# Mutating a minibinder against a Clostridiaceae PRD domain-containing protein

The target was a PRD domain-containing protein from Clostridiaceae, or possibly one domain of it: MEYLNLIKNNLKIDGNKLKDIEKDIEHVNSVLVKYNINFEDHFAISFWNHIISFIDRAKNNEFVDVLGEDMVSELSEDAIKIAIELFSDIFTRYGREQNLSEIYLVSIHIQVAKQNL

The starting binder had 85 residues: MKKVFEYLKRSLKKAKDVYEVEDTIGNVILYLGIKLKKPLEKEFLDKVGKVSDEHYDDSIDDPKKIDKKKVAKKVKLIIEFFILN

Predicted structure:
């Protein structure tokens, strides 16, 4: 599993914590594969740090601040749709309502990958 | 760019550990690539990455050791130099 090795080697995450969220990580990867989303190494590190940070926030019922309308207007509908699929089951797993700000934030990562930015 | 810097400041203030600080910085940087509609320069990415690296070891022992105002100011200066000059 290339993504698990990248997480272990580049993100100093506790092995017990990684094992605890393993199913969420596997789900996220399955959606990336489904949509053929590929990251260069430094973007992959940033993406998985974001995912692990998001999962921790969802477990603690803590979510990021609202993005301003000016920032949201730059996000593509395609990236947002993928982001919804990335996070919807995770929101449900932790008993949380869908949070648009979290969806918009991960959309940034997806859009950068899709547009080769 | 005023809204991007406001977001950076607000989000860093709420960051509870080094991972959320790195995440906030990363999100802002990636968003700039979208806004500019082009890849960001390697030198810029390297300089911003060093801000995160500088605070990493200190934050493992005590997350409160991260001076978030200093981080925000340093990131803003790097953005101003490479993006807005």
């Amino acid at each position: 599993m290339e993504y698990l090795n990248l997480i272990k080697n580049n993100l100093k995450i506790d092995g017990n914590k990684l094992k605890d969220i393993e199913k969420d990580i596997e789900h996220v990867n399955s959606v990336l594969v489904k949509y053929n989303i590929n990251f260069e190494d430094h973007f992959a590190i940033s993406f998985w740090n974001h995912i692990i940070s998001f999962i921790d926030r969802a477990k603690n019922n803590e979510f990021v601040d609202v993005l301003g309308e000016d920032m949201v207007s730059e996000l593509s509908e395609d990236a947002i749709k993928i982001a919804i699929e990335l996070f919807s089951d995770i929101f449900t797993r932790y008993g949380r309502e869908q949070n648009l700000s979290e969806i918009y934030l991960v959309s940034i990562h997806i859009q950068v990958a899709k547009q080769n930015l | 760019m005023k809204k991007v810097f406001e977001y950076l400041k607000r989000s860093l203030k709420k960051a509870k550990d080094v991972y959320e600080v790195e995440d906030t910085i990363g999100n802002v940087i990636l968003y700039l690539g979208i806004k500019l509609k082009k890849p960001l320069e390697k030198e810029f990415l390297d300089k911003v990455g060093k801000v995160s690296d500088e605070h990493y070891d200190d934050s493992i022992d005590d997350p409160k050791k991260i001076d978030k105002k200093k981080v925000a100011k340093k990131v803003k200066l790097i953005i101003e130099f490479f993006i807005l000059n």

The site was mostly helical. Binder helix 2 ran from a polar patch around target H50, S53 and R57 to a hydrophobic one formed by target F43, I108 and V112. Helix 1 lay against the target loop carrying D65 and L67.

Every structure and every effect on binding described here was computed rather than measured. Each variant was made from the best design so far, the baseline, and its mutation was kept only if predicted to help.

## 1. Y56R

Binder Y56, on helix 3, rested against target K12. With arginine there, predicted binding was essentially unchanged. The new side chain only grazed target N10 and L11, suggesting that the ring's packing had contributed little.

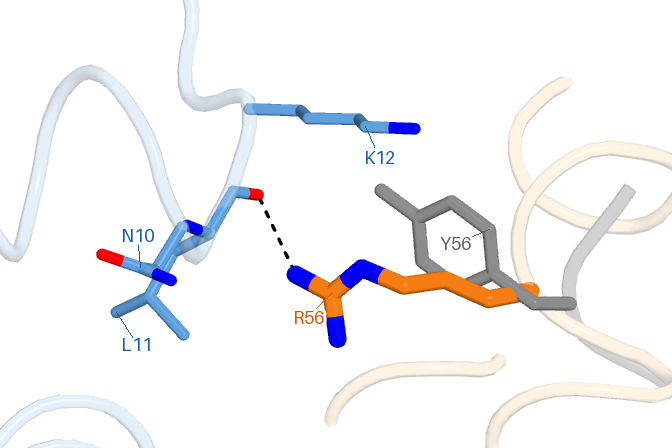
Y56R, with the old side chain in gray, the new one in orange, and target N10, L11 and K12 in blue. Here and below, any dashes link polar atoms that lie close in one sampled model; the text goes by what most predictions agree on, which may be fewer bonds.

## 2. G33L

Binder G33, on helix 2, was just within reach of target L117. Leucine was predicted to impair binding. It packed against target F43, V112 and L117, but binder I34 lost target L117 and binder K37 lost its salt bridge to target E74. The added bulk probably crowded its neighbors.

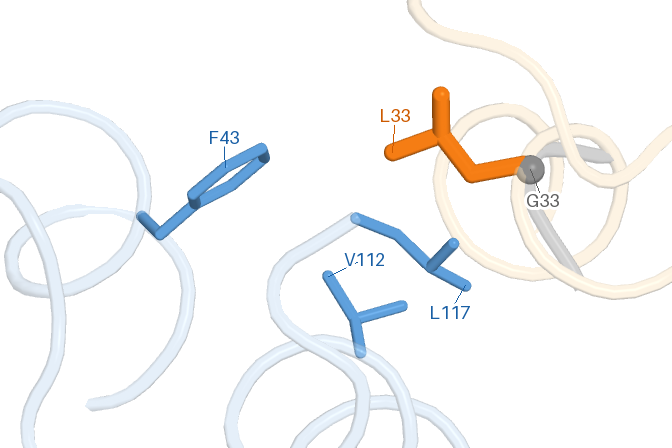
G33L beside target F43, V112 and L117.

## 3. K16H

From a binder loop, K16 formed salt bridges with target D56 and E62. Histidine was predicted to be harmless. It merely brushed target E62, so those bridges seemed dispensable, as solvent-exposed ion pairs often are.

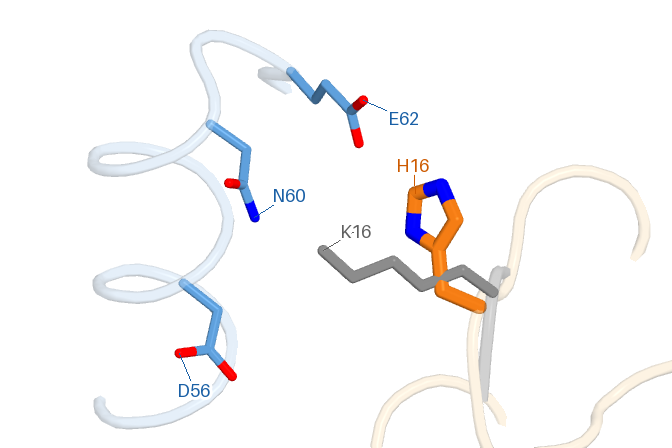
K16H with target D56, N60 and E62.

## 4. Y19N

On helix 2, binder Y19 hydrogen-bonded to the backbone of target K12, while its own backbone bonded to target N49. The modelled interaction held steady with asparagine. Only the bond to N49 survived, and that one needed no particular binder side chain.

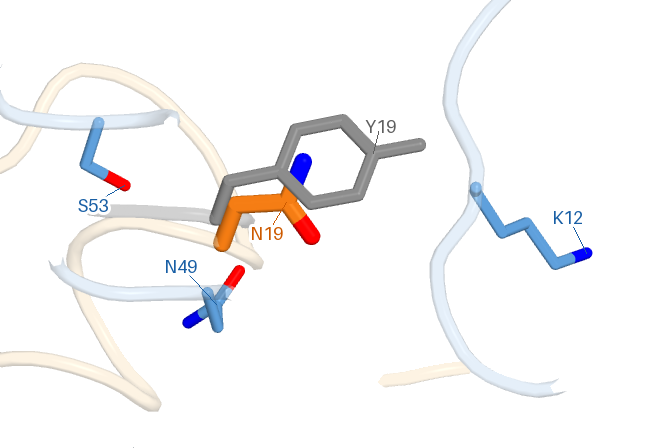
Y19N near target K12, N49 and S53.

## 5. Y7D

Binder Y7, on helix 1, lay against target L67 and M71. The aspartate variant was predicted to bind more weakly. D7 touched target V66 instead, and binder R10 lost its salt bridge to target D65. A short, charged side chain was probably poor cover for this greasy surface.

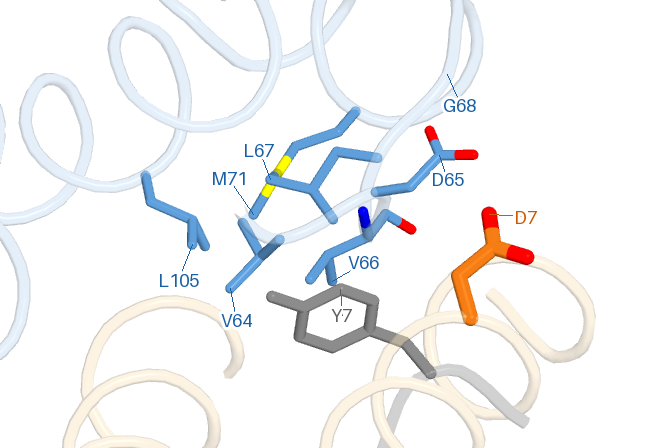
Y7D with target V64 through G68, M71 and L105.

## 6. I34Y

Binder I34, on helix 2, nestled among target E74, I108, Q111, V112 and L117. With tyrosine, the modelled interaction got far weaker. Y34 hydrogen-bonded to the backbone of target M71, E74 and L75 but gave up V112 and L117, while binder Y7 and Y31 also lost packing. The rigid ring probably fitted too poorly for new hydrogen bonds to compensate.

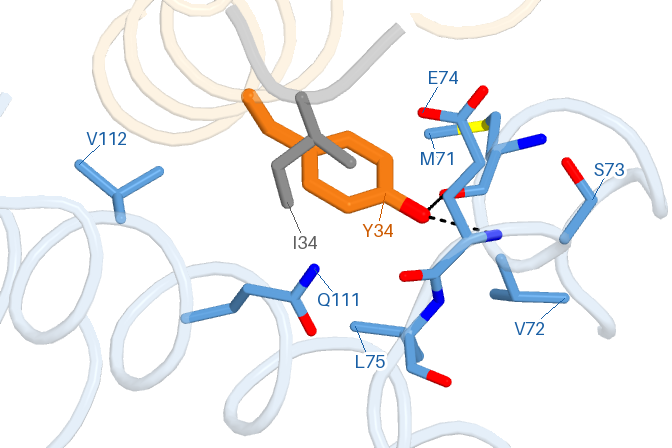
I34Y among target M71 through L75, Q111 and V112.

## 7. K74L

Binder K74, on helix 4, had no consistent contact with the target. Leucine was predicted to improve binding, and this variant became the baseline.

L74 made no consistent contact either. Elsewhere, binder Y19 and Y56 picked up target L11 and binder D46 bonded to target H42, while binder E20 and K37 lost salt bridges. Leucine may have altered how the binder's helices settled together, but the contacts did not explain the gain.

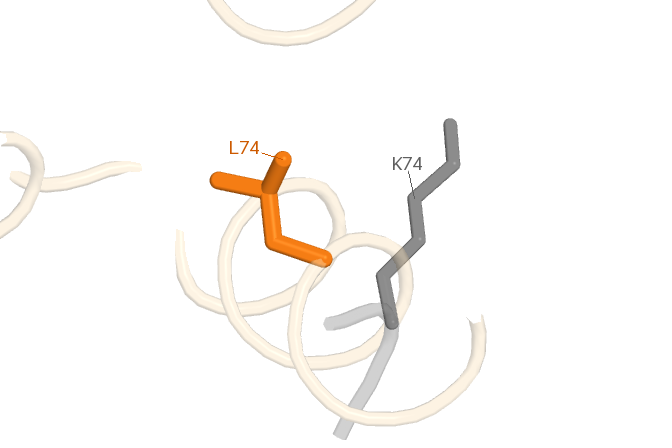
K74L, with the old binder laid onto the new pose and no target residue near enough to draw.

## 8. D46E

Binder D46, on helix 3, now hydrogen-bonded to target H42. Lengthening it to glutamate was expected neither to help nor to hurt. E46 had no stable target partner, which argued that the bond mattered little.

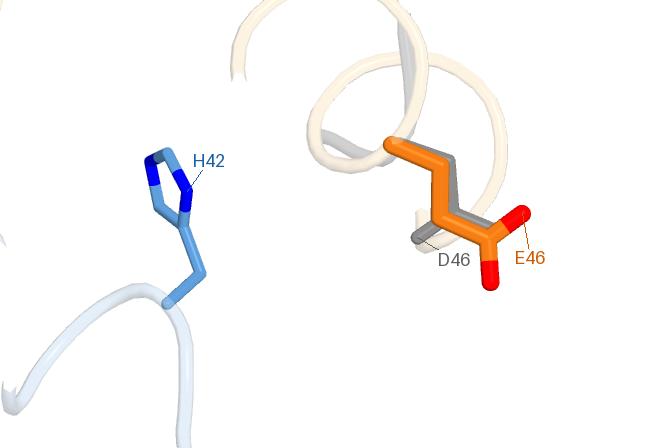
D46E and target H42.

## 9. L30I

Binder L30, on helix 2, sat against target F43, I108, H109 and V112. The isoleucine variant was predicted to bind about as well. It kept the same partners, so this patch apparently accepted either branching pattern at the same size.

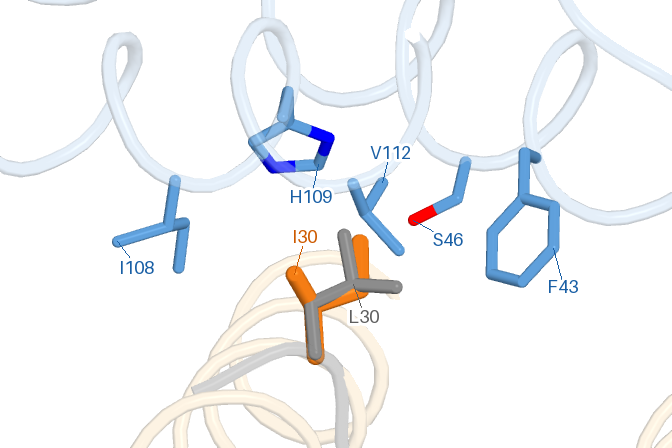
L30I facing target F43, S46, I108, H109 and V112.

## 10. Y19L

In this baseline, the side chain of binder Y19 bonded to the backbone of target L11 and leaned on target I13. Leucine left predicted binding about where it was. It packed against target N49 and retained the backbone bond there. Target K12 traded its salt bridge with binder D57 for one with binder E22, perhaps an even exchange.

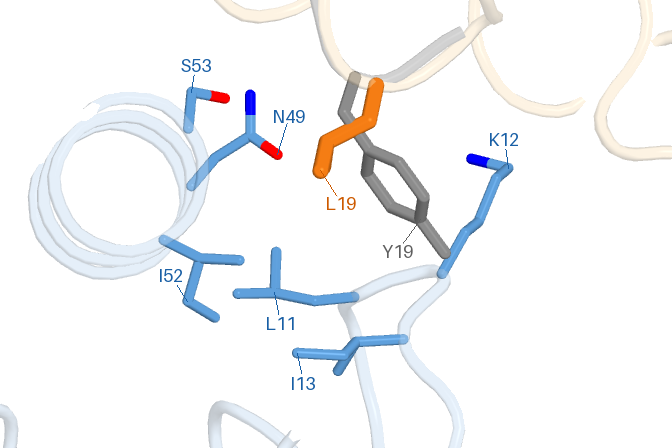
Y19L with target L11, K12, I13, N49, I52 and S53.

## 11. Y56S

Binder Y56 now touched target L11 and hydrogen-bonded to target N49. Trimming it to serine was predicted to be harmless. S56 made no lasting target contact, and binder D57 and I60 let go of target K12. As with arginine, the result suggested that this edge carried little load.

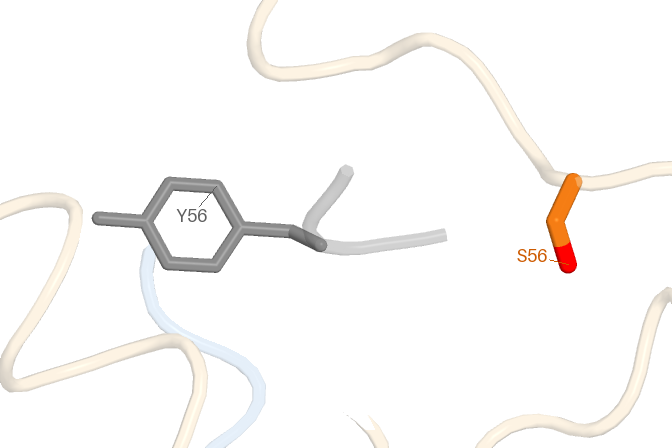
Y56S, with the old binder superposed on the new pose and no target residue close enough to show.

## 12. Y19E

Glutamate replaced binder Y19, which contacted target L11, I13 and N49. The modelled interaction was about as strong as before. E19 exchanged those contacts for a hydrogen bond to target S53, and the position was probably open enough to keep a charge solvated.

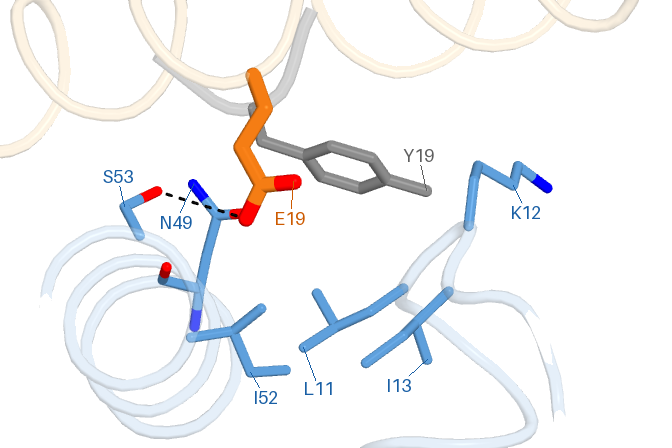
Y19E alongside target L11, K12, I13, N49, I52 and S53.

## 13. Y7W

Binder Y7 at this point packed only against target M71. The tryptophan variant was predicted to bind more tightly and became the baseline, with K74L retained.

W7 spread over target D65, L67 and L105 and hydrogen-bonded to the D65 backbone, while binder Y31 gained packing against target L67. The indole probably suited this loop by combining a broad hydrophobic face with an NH donor, neither of which aspartate had offered.

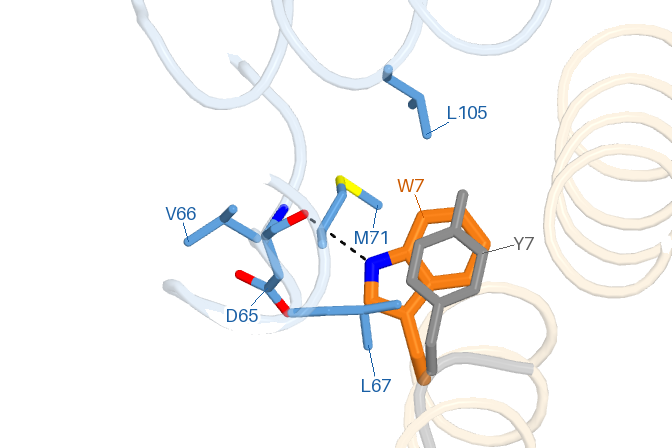
Y7W against target D65, V66, L67, M71 and L105.

## 14. I34M

Binder I34 was in contact with target I108, Q111, V112 and L117. Methionine made no appreciable difference to predicted binding. It kept target I108 and Q111 and swapped the others for E74 and L75. Tyrosine had packed against the same residues, so methionine's flexibility may have been what let it fit.

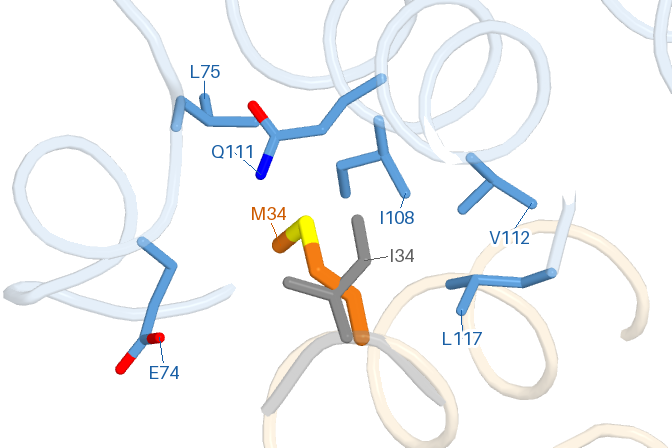
I34M among target E74, L75, I108, Q111, V112 and L117.

## 15. Y19R

Binder Y19 now lay on target L11 and I13, with hydrogen bonds to target L11, K12, N49 and S53. Arginine was expected to be neutral for binding. It bonded to target N49 and the L11 backbone and packed along N49 and I52, perhaps offsetting its approach to the like charge of target K17.

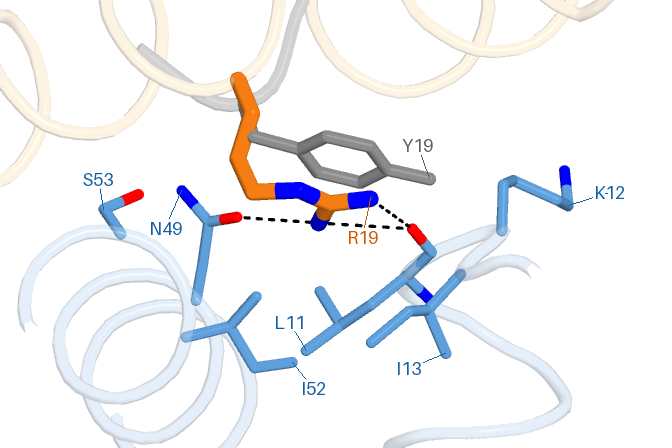
Y19R near target L11, K12, I13, N49, I52 and S53.

## 16. I34L

Leucine took the place of binder I34 and its packing with target I108, Q111, V112 and L117. Predicted binding stayed level. L34 held only I108 and Q111, but binder L40 reached target L117 and binder K37 paired with target E74 again, which may have compensated.

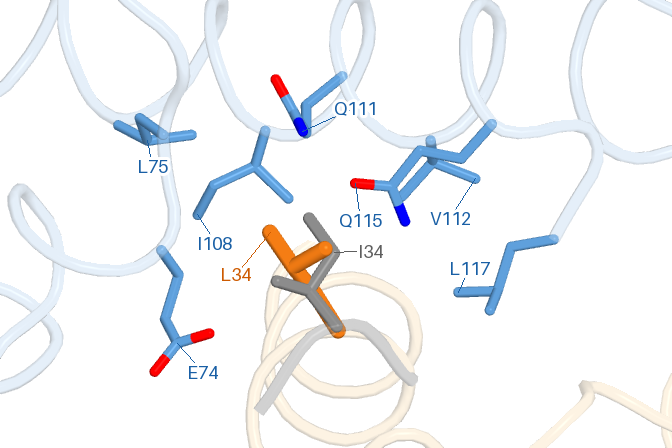
I34L with target E74, L75, I108, Q111, V112, Q115 and L117.

## 17. D57N

Binder D57, on helix 3, formed a salt bridge with target K12. Neutralizing it to asparagine was predicted to be harmless. N57 hydrogen-bonded to the same lysine, so the charge appeared unnecessary.

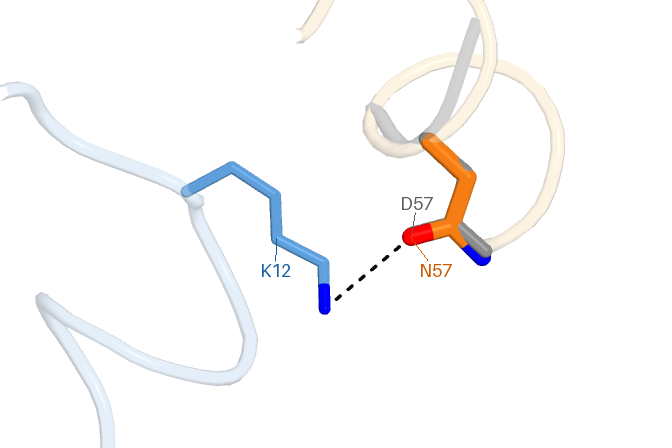
D57N and target K12.

## 18. L40F

Binder L40, in a loop, touched target F43. With phenylalanine, the modelled interaction was much the same. F40 added packing with target V112 and L117 and a backbone-to-backbone bond with L117. Binder Y19 and Y31 lost some packing, possibly cancelling the benefit.

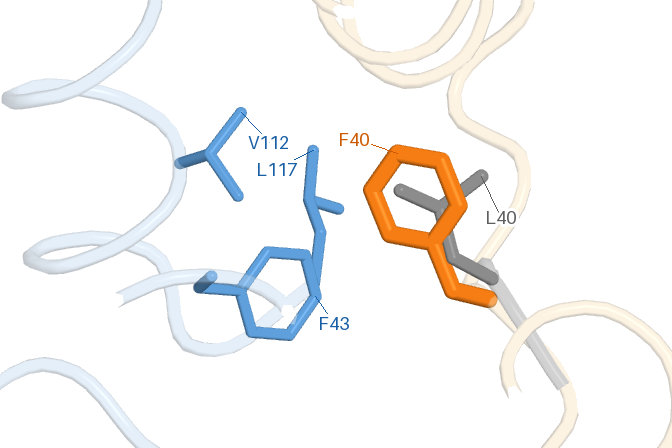
L40F beside target F43, V112 and L117.

## The final design and what the target wants

The best design was variant 13, carrying Y7W and K74L: MKKVFEWLKRSLKKAKDVYEVEDTIGNVILYLGIKLKKPLEKEFLDKVGKVSDEHYDDSIDDPKKIDKKKVAKLVKLIIEFFILN

It was predicted to bind far better than the start, and its interface was modelled with confidence.

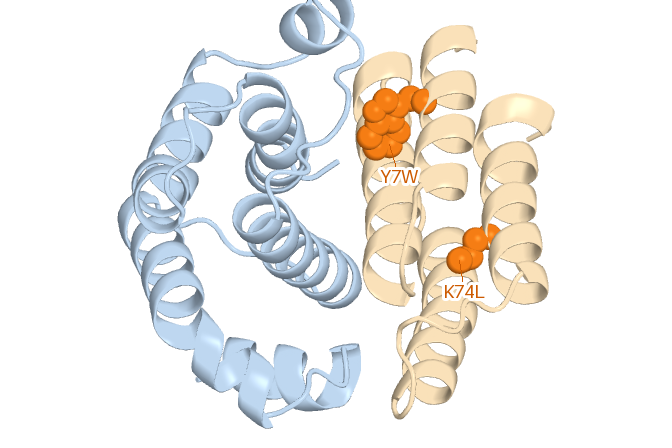
The final complex, with the target in pale blue, the binder in pale orange, and the Y7W and K74L side chains as orange spheres.

The predictions favored a binder that laid helix 2 across both patches. At the polar end, binder D23 paired with target H50 and R57, and binder N27 bonded to target H50 and H109. Further along, binder Y31 covered target L67, M71, E74 and I108. These positions were never mutated, so the case for them was structural only.

At the hydrophobic end, the models favored medium-sized, nonaromatic side chains: leucine or isoleucine at binder position 30, and isoleucine, leucine or methionine at 34. They preferred tryptophan at binder position 7, against the target loop, and leucine over lysine at 74, away from the interface, for reasons that remained unclear.

Binder positions 16, 19, 40, 46, 56 and 57 tolerated every substitution tried, without predicted gain. The changes to avoid were aspartate at 7, leucine in place of G33 and, above all, tyrosine at 34, where new contacts came at the expense of existing packing.